Binder design against YbbO

This site on YbbO, a protein from an unclassified member of the Methylococcaceae, poses a double chemical problem: its strands have backbone groups that need hydrogen-bond partners, and beside them lie nonpolar side chains that need cover from water. The starting design, a 92-residue minibinder, pairs its first strand with the target's strands and lays its second helix across the nonpolar surface. All structures and changes in binding described here are predicted, not measured.

Target sequence: MSLSKTILITGCSSGIGYITAIELKKRGHNVIATARKPEDVSRLTQEGFTSIQLDLADGQSIQQAVNHAIELTGLIMALLANRALLKI

Starting binder: MAIYEFNNREISKEEAKELLEDLEKLYEEAKKGGKEAIGNFRLFYLLLKEPFKRQYPEYAEEIEDEEEFEKFLKEKFGVPADEIIEFFKKLN

Predicted structure:
Amino acid sequence: MSLSKTILITGCSSGIGYITAIELKKRGHNVIATARKPEDVSRLTQEGFTSIQLDLADGQSIQQAVNHAIELTGLIMALLANRALLKI
Amino acid sequence: MAIYEFNNREISKEEAKELLEDLEKLYEEAKKGGKEAIGNFRLFYLLLKEPFKRQYPEYAEEIEDEEEFEKFLKEKFGVPADEIIEFFKKLN
């Protein structure tokens, strides 16, 4: 894939989210990785990701993460992708 | 895990309708309950407004107001979003 994209991924502290974030960054994309716990956000940042705290159970966390993602990118959502979590 | 692509390109009318269909699917899961499903709905709903504001800048203020957003979706796309928007308002 020759065109770099800016991509936000939920649930990046471990598992499929983490692996997907690693692979997309490896392919040259600008990945915004999210995690619920501040220590996981810090770890992702140390690993070279742009990282945002996001707790899907907390409406204020969600609003703040959306505002932060828009601020960091200056972009808007254009394509909803991957339903892997929704199918499990 | 959900993945959201961000960019500055304009969306087509068909892409806009696909986004609205995705919103409906997330709403159907969220109304069954569950914090993660509700969170996925809230996240998508809030992110969804941005492509519409870019594509329809003359409606930017209407898109931000839930009652006007309902009218906007109905008039521009024929999508009856009253249940979805009422559900979002109750989450706040």

Each round tests a mutation on the parent sequence, the best design up to that point.

Round 1 tests E10P, in a binder loop where the glutamate has no lasting target contact. Compared with the parent sequence, its predicted binding is equivalent, and it is not kept. Proline also makes no steady contact, which may explain the tolerance, although the binder shifts on the target.

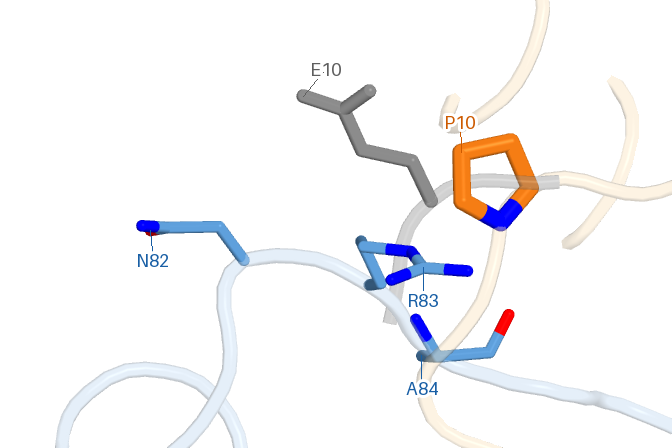
E10P, with the old side chain in gray, the new one in orange, and target N82, R83 and A84 in blue. Each close-up shows one of several predicted models, with close polar atoms joined by dashes; only those that persist from model to model count as bonds in the text.

Round 2 makes E50N in the second helix, where the glutamate rests against target I70. This binder is expected to bind more avidly and becomes the parent sequence. The asparagine meets target I76 instead, while binder L46 loses target V66. A neutral amide probably costs less than a charge beside these isoleucines.

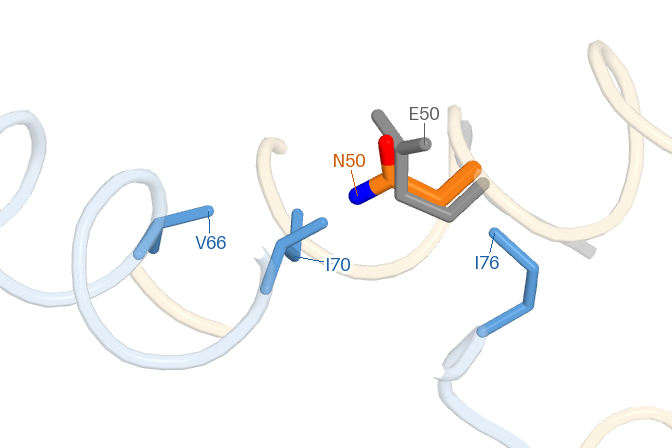
E50N with target V66, I70 and I76.

Round 3 makes F6I in the binder's strand. The phenylalanine pairs its backbone with target T6 and touches T6, L8, A69, L75 and M77. For this mutation, the prediction is looser binding, so F6 stays. Isoleucine retains only the T6 interactions, suggesting that a short, branched side chain cannot span the pocket.

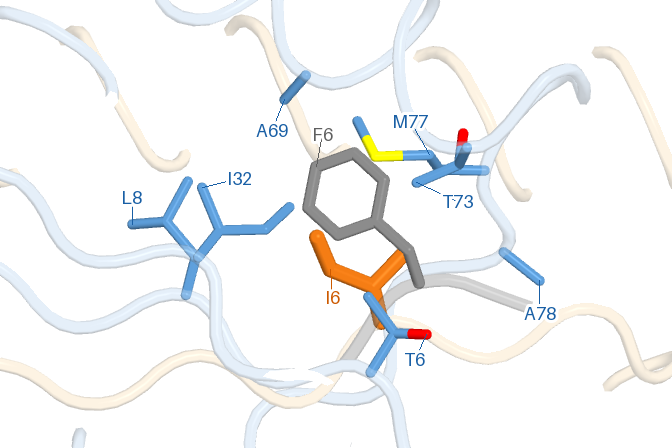
F6I with target T6, L8, A69 and M77.

Round 4 tests L47H in the second helix, where leucine lies against target V66 and M77. Set against the parent sequence, its modelled binding is worse, and it is dropped. Histidine reaches the same residues, so the likely cost is a polar ring on a nonpolar patch.

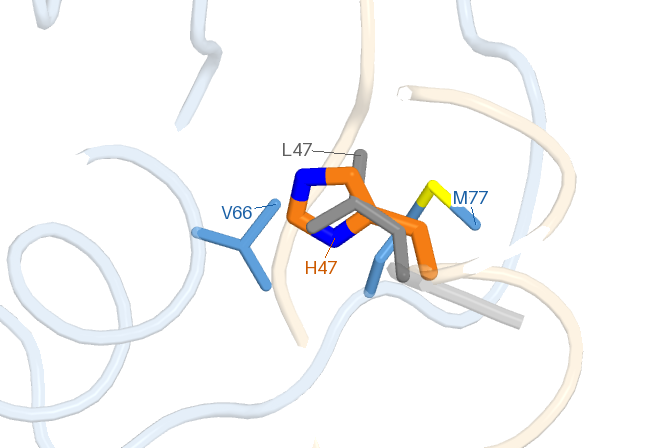
L47H with target V66 and M77.

Round 5 tries F6L, replacing the ring that sits among target T6, L8, A69, L75 and M77. The variant is expected to bind less avidly and is set aside. Leucine holds the backbone bond and T6, L8 and L75, but misses A69 and M77. Being hydrophobic is apparently insufficient without the ring's size and shape.

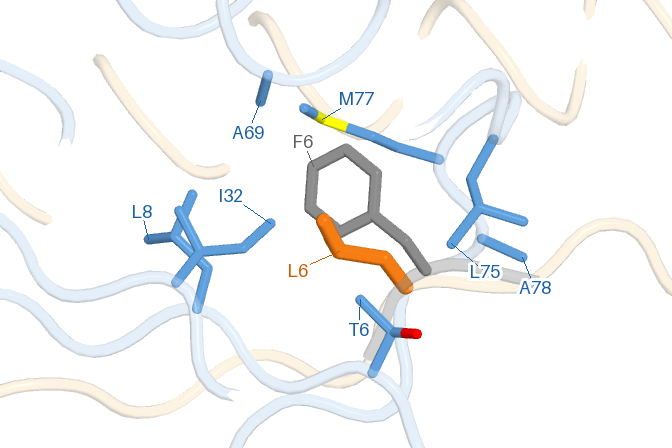
F6L with target T6, L8, A69, L75 and M77.

Round 6 makes R42Q in the second helix, where arginine leans on target I62. Here the prediction is binding much like that of the parent sequence, which stands. Glutamine also touches I62, so this contact probably depends on the side chain's carbon stem more than its charge.

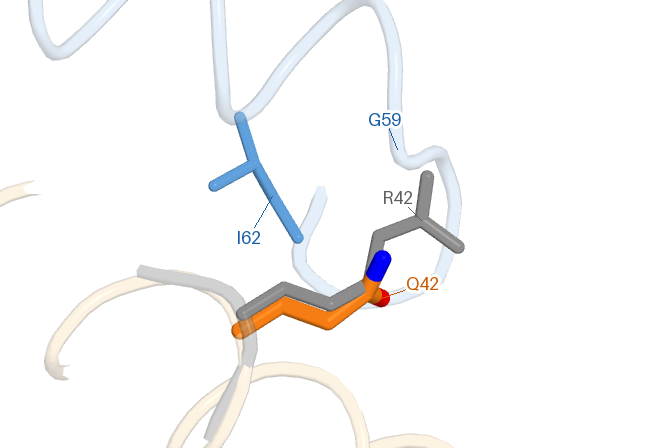
R42Q with target G59 and I62.

Round 7 tests L19F in the first helix, at a leucine touching target L79. Its computed binding comes out about level with the parent sequence, and L19 remains. Phenylalanine keeps that contact and binder R42 picks up target G59, but the extra bulk seems to add little.

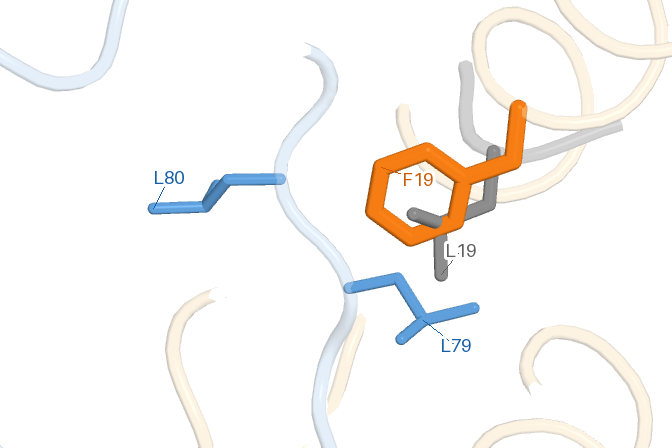
L19F with target L79 and L80.

Round 8 makes L47R, at the leucine covering target V66 and M77. This binder is expected to bind far less avidly and is rejected. It cannot be placed reliably on the target, so its contacts are unknown. Together with histidine, the result suggests that this patch penalizes polarity, and a long, charged side chain most of all.

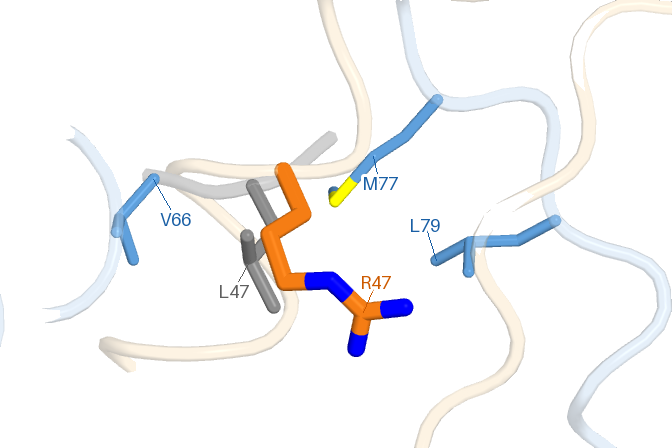
L47R with target V66, M77 and L79.

Round 9 tries L46I in the second helix, where leucine contacts target Q63. The prediction for this swap is essentially unchanged binding, and it is not carried forward. Isoleucine touches target V66 instead, apparently an even trade.

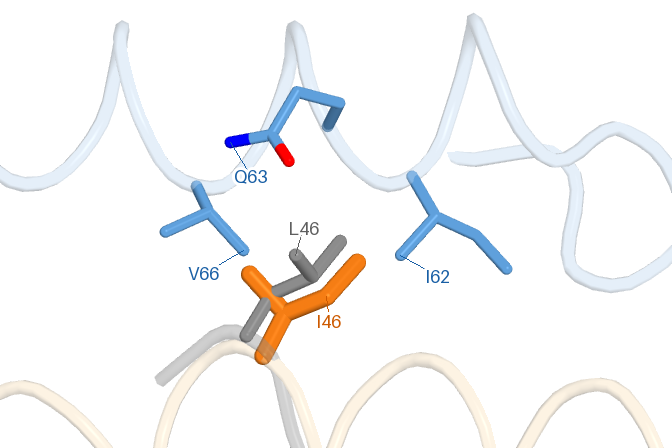
L46I with target I62, Q63 and V66.

Round 10 makes N40H in the second helix, where asparagine only grazes target L56. Compared with the parent sequence, its predicted binding is better, and the mutation is kept. Histidine settles against L56, and its flat ring plausibly covers more of the leucine than the small amide can.

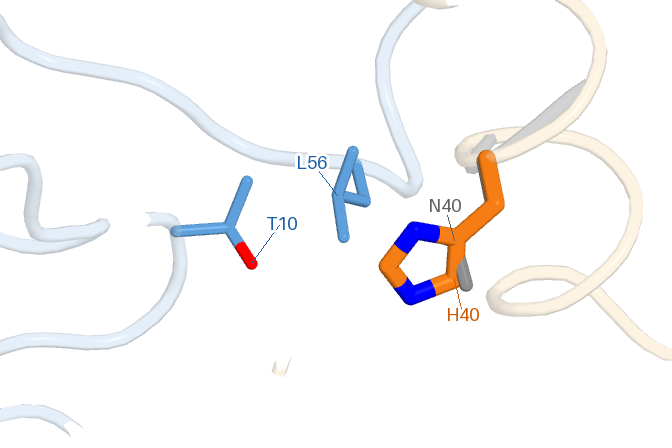
N40H with target T10 and L56.

Round 11 tests H40M, replacing that histidine against target L56. The binder is expected to hold the target less avidly, so H40 stays. Methionine still touches L56, and the contacts do not explain the loss. A rigid, partly polar ring may suit this spot better than a flexible chain.

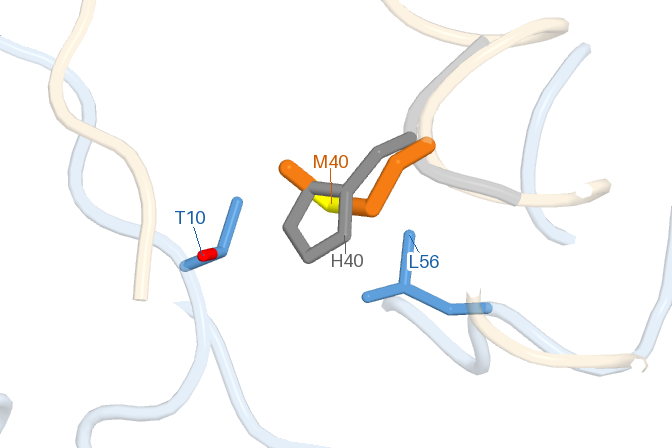
H40M with target T10 and L56.

Round 12 makes A2I in the binder's N-terminal loop, where the alanine backbone hydrogen-bonds to target T10. For this mutation, modelled binding is looser, and alanine is retained. The T10 bonds survive, but contacts change elsewhere: binder I3, F6 and N50 gain target I7, T73 and I70, respectively, while binder N8 and L19 lose target L75 and L79. The added bulk may nudge the interface into a poorer fit.

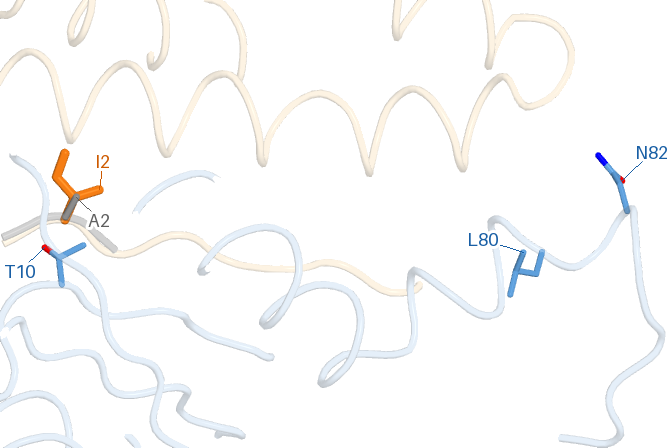
A2I with target T10, L80 and N82.

Round 13 tries F6N, at the phenylalanine now contacting target T6, L8, A69 and L75. Against the parent sequence, its computed binding is worse, and it is discarded. Asparagine keeps only the backbone bond and contact with T6. As with isoleucine and leucine, the pocket is probably left underfilled.

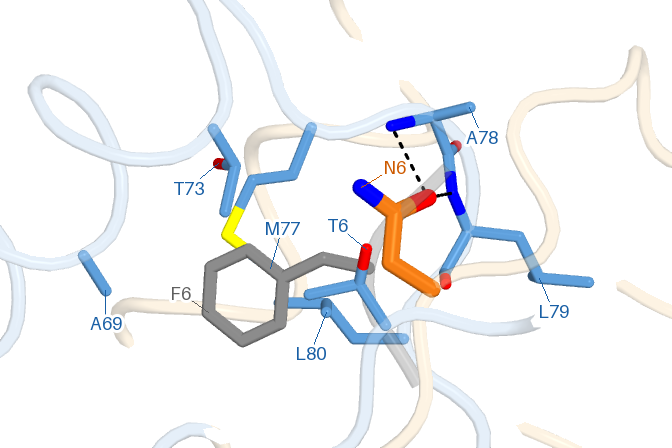
F6N with target T6, A69, T73 and M77.

Round 14 makes P51K in the second helix, where proline touches target M77. This variant is expected to bind more avidly and becomes the parent sequence. Lysine runs along target I76, M77 and A78, and binder N50 gains target I70. Its long carbon stem likely supplies the extra cover, though removing a proline may also ease the helix.

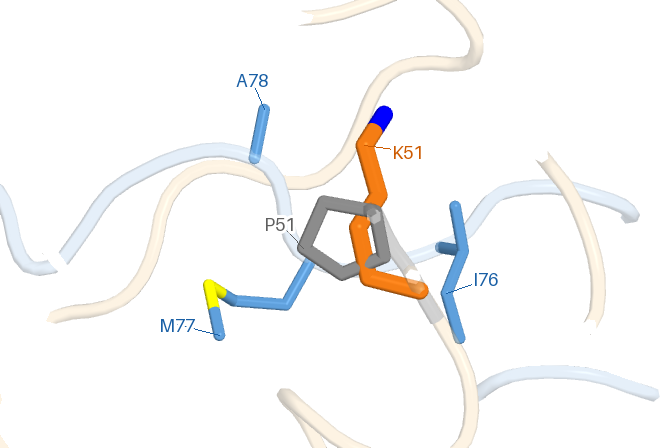
P51K with target I76, M77 and A78.

Round 15 tests E5A in the binder's strand. The glutamate forms a salt bridge with target K5, touches K5 and L79, and pairs its backbone with A78 and L79. The prediction here is far looser binding, so E5 stays. Alanine merely brushes target K5, T6, I7 and L85. The binder shifts, its I3 loses the backbone bond to target A81, and its Y4 leaves target M77 and L80. The salt bridge may help hold the strand in register.

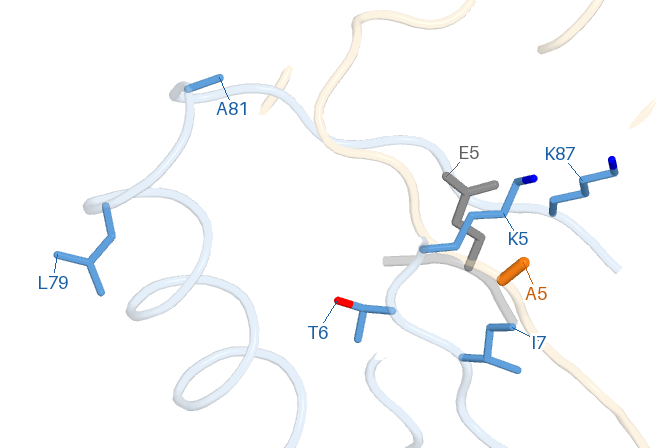
E5A with target K5, T6, I7, L79 and A81.

Round 16 tries E5M, putting a long, uncharged side chain in place of the glutamate paired with target K5. Compared with the parent sequence, its predicted binding is far worse, and it is dropped. Methionine touches target K5 and L85, but the salt bridge is gone, as are the strand's backbone bonds to target A78, L79 and A81. Length alone does not appear to replace the carboxylate.

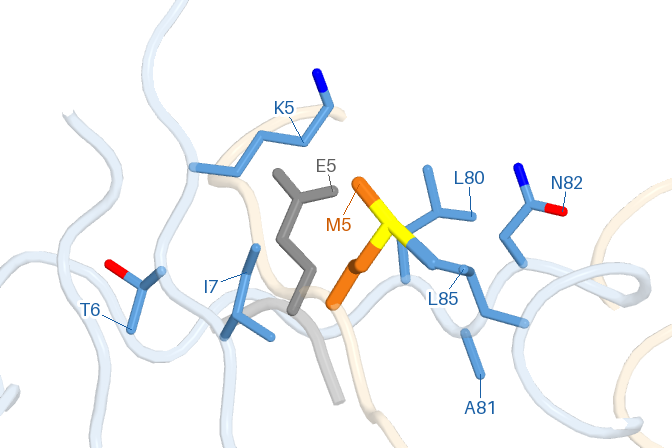
E5M with target K5, A81 and L85.

Round 17 makes N8F in the loop after the strand, where asparagine hydrogen-bonds to the backbone of target G74 and contacts L75. This binder is expected to bind far less avidly and is not kept. Phenylalanine touches target T6 and L75 but cannot make the G74 bond. Despite some new contacts elsewhere, the strand loses its backbone bonds to target A78 and A81, suggesting that the ring disturbs the pairing.

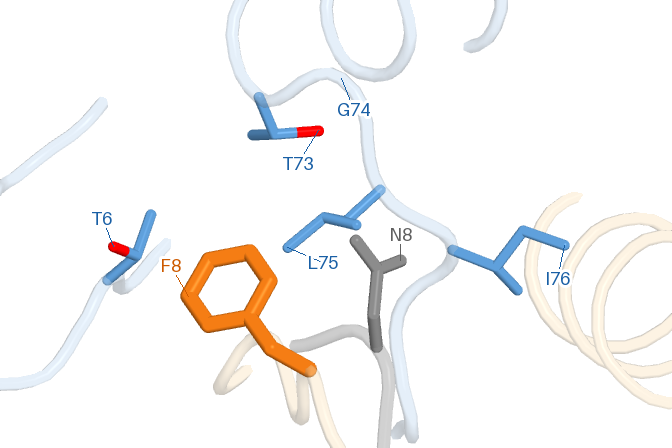
N8F with target T6, G74 and L75.

Round 18 tests N8K, at the same asparagine beside target G74 and L75. For this mutation, the prediction is looser binding, and N8 remains. Lysine keeps L75 but lacks the G74 bond, while binder D22 and F44 lose target L80 and binder N50 loses target I76. Both replacements point to the value of a short amide that can reach the target backbone.

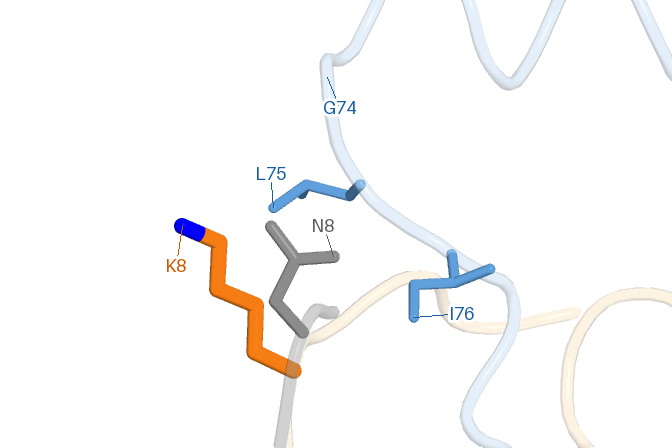
N8K with target G74, L75 and I76.

The best design overall is N40H+E50N+P51K. It is predicted to bind far better than the starting design, and its interface is modelled with confidence.

Final binder: MAIYEFNNREISKEEAKELLEDLEKLYEEAKKGGKEAIGHFRLFYLLLKNKFKRQYPEYAEEIEDEEEFEKFLKEKFGVPADEIIEFFKKLN

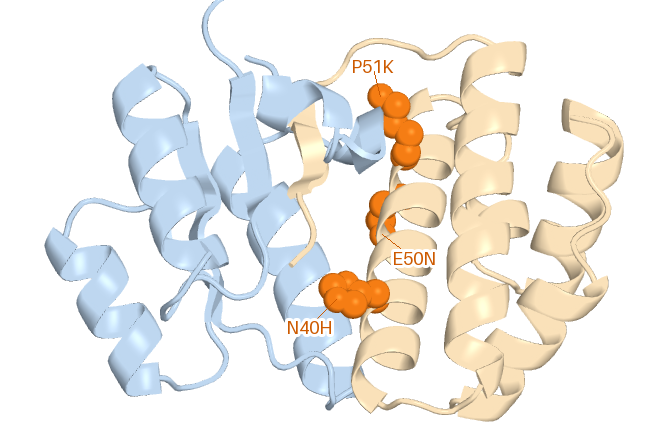
The final complex, with the target in pale blue, the binder in pale orange, and the side chains of N40H+E50N+P51K as orange spheres.

The predictions favor a binder whose N-terminal segment pairs its backbone with target T6, L8 and T10 and with I76, A78, L79 and A81. Three binder side chains appear to secure this arrangement: glutamate at position 5 for target K5, phenylalanine at 6 for the pocket around target L8, A69 and L75, and asparagine at 8 for the target G74 backbone. On the binder's second helix, they favor leucine at 47 over target V66 and M77, histidine at 40 against target L56, a neutral amide at 50 beside target I70 and I76, and lysine over proline at 51 along target I76 to A78.

Binder positions 10, 19, 42 and 46 each tolerate the one substitution tried, without predicted gain. The predictions argue against added bulk at 2, loss of the acid at 5, a smaller side chain at 6, a large replacement for the amide at 8, methionine at 40, and polar or charged groups at 47.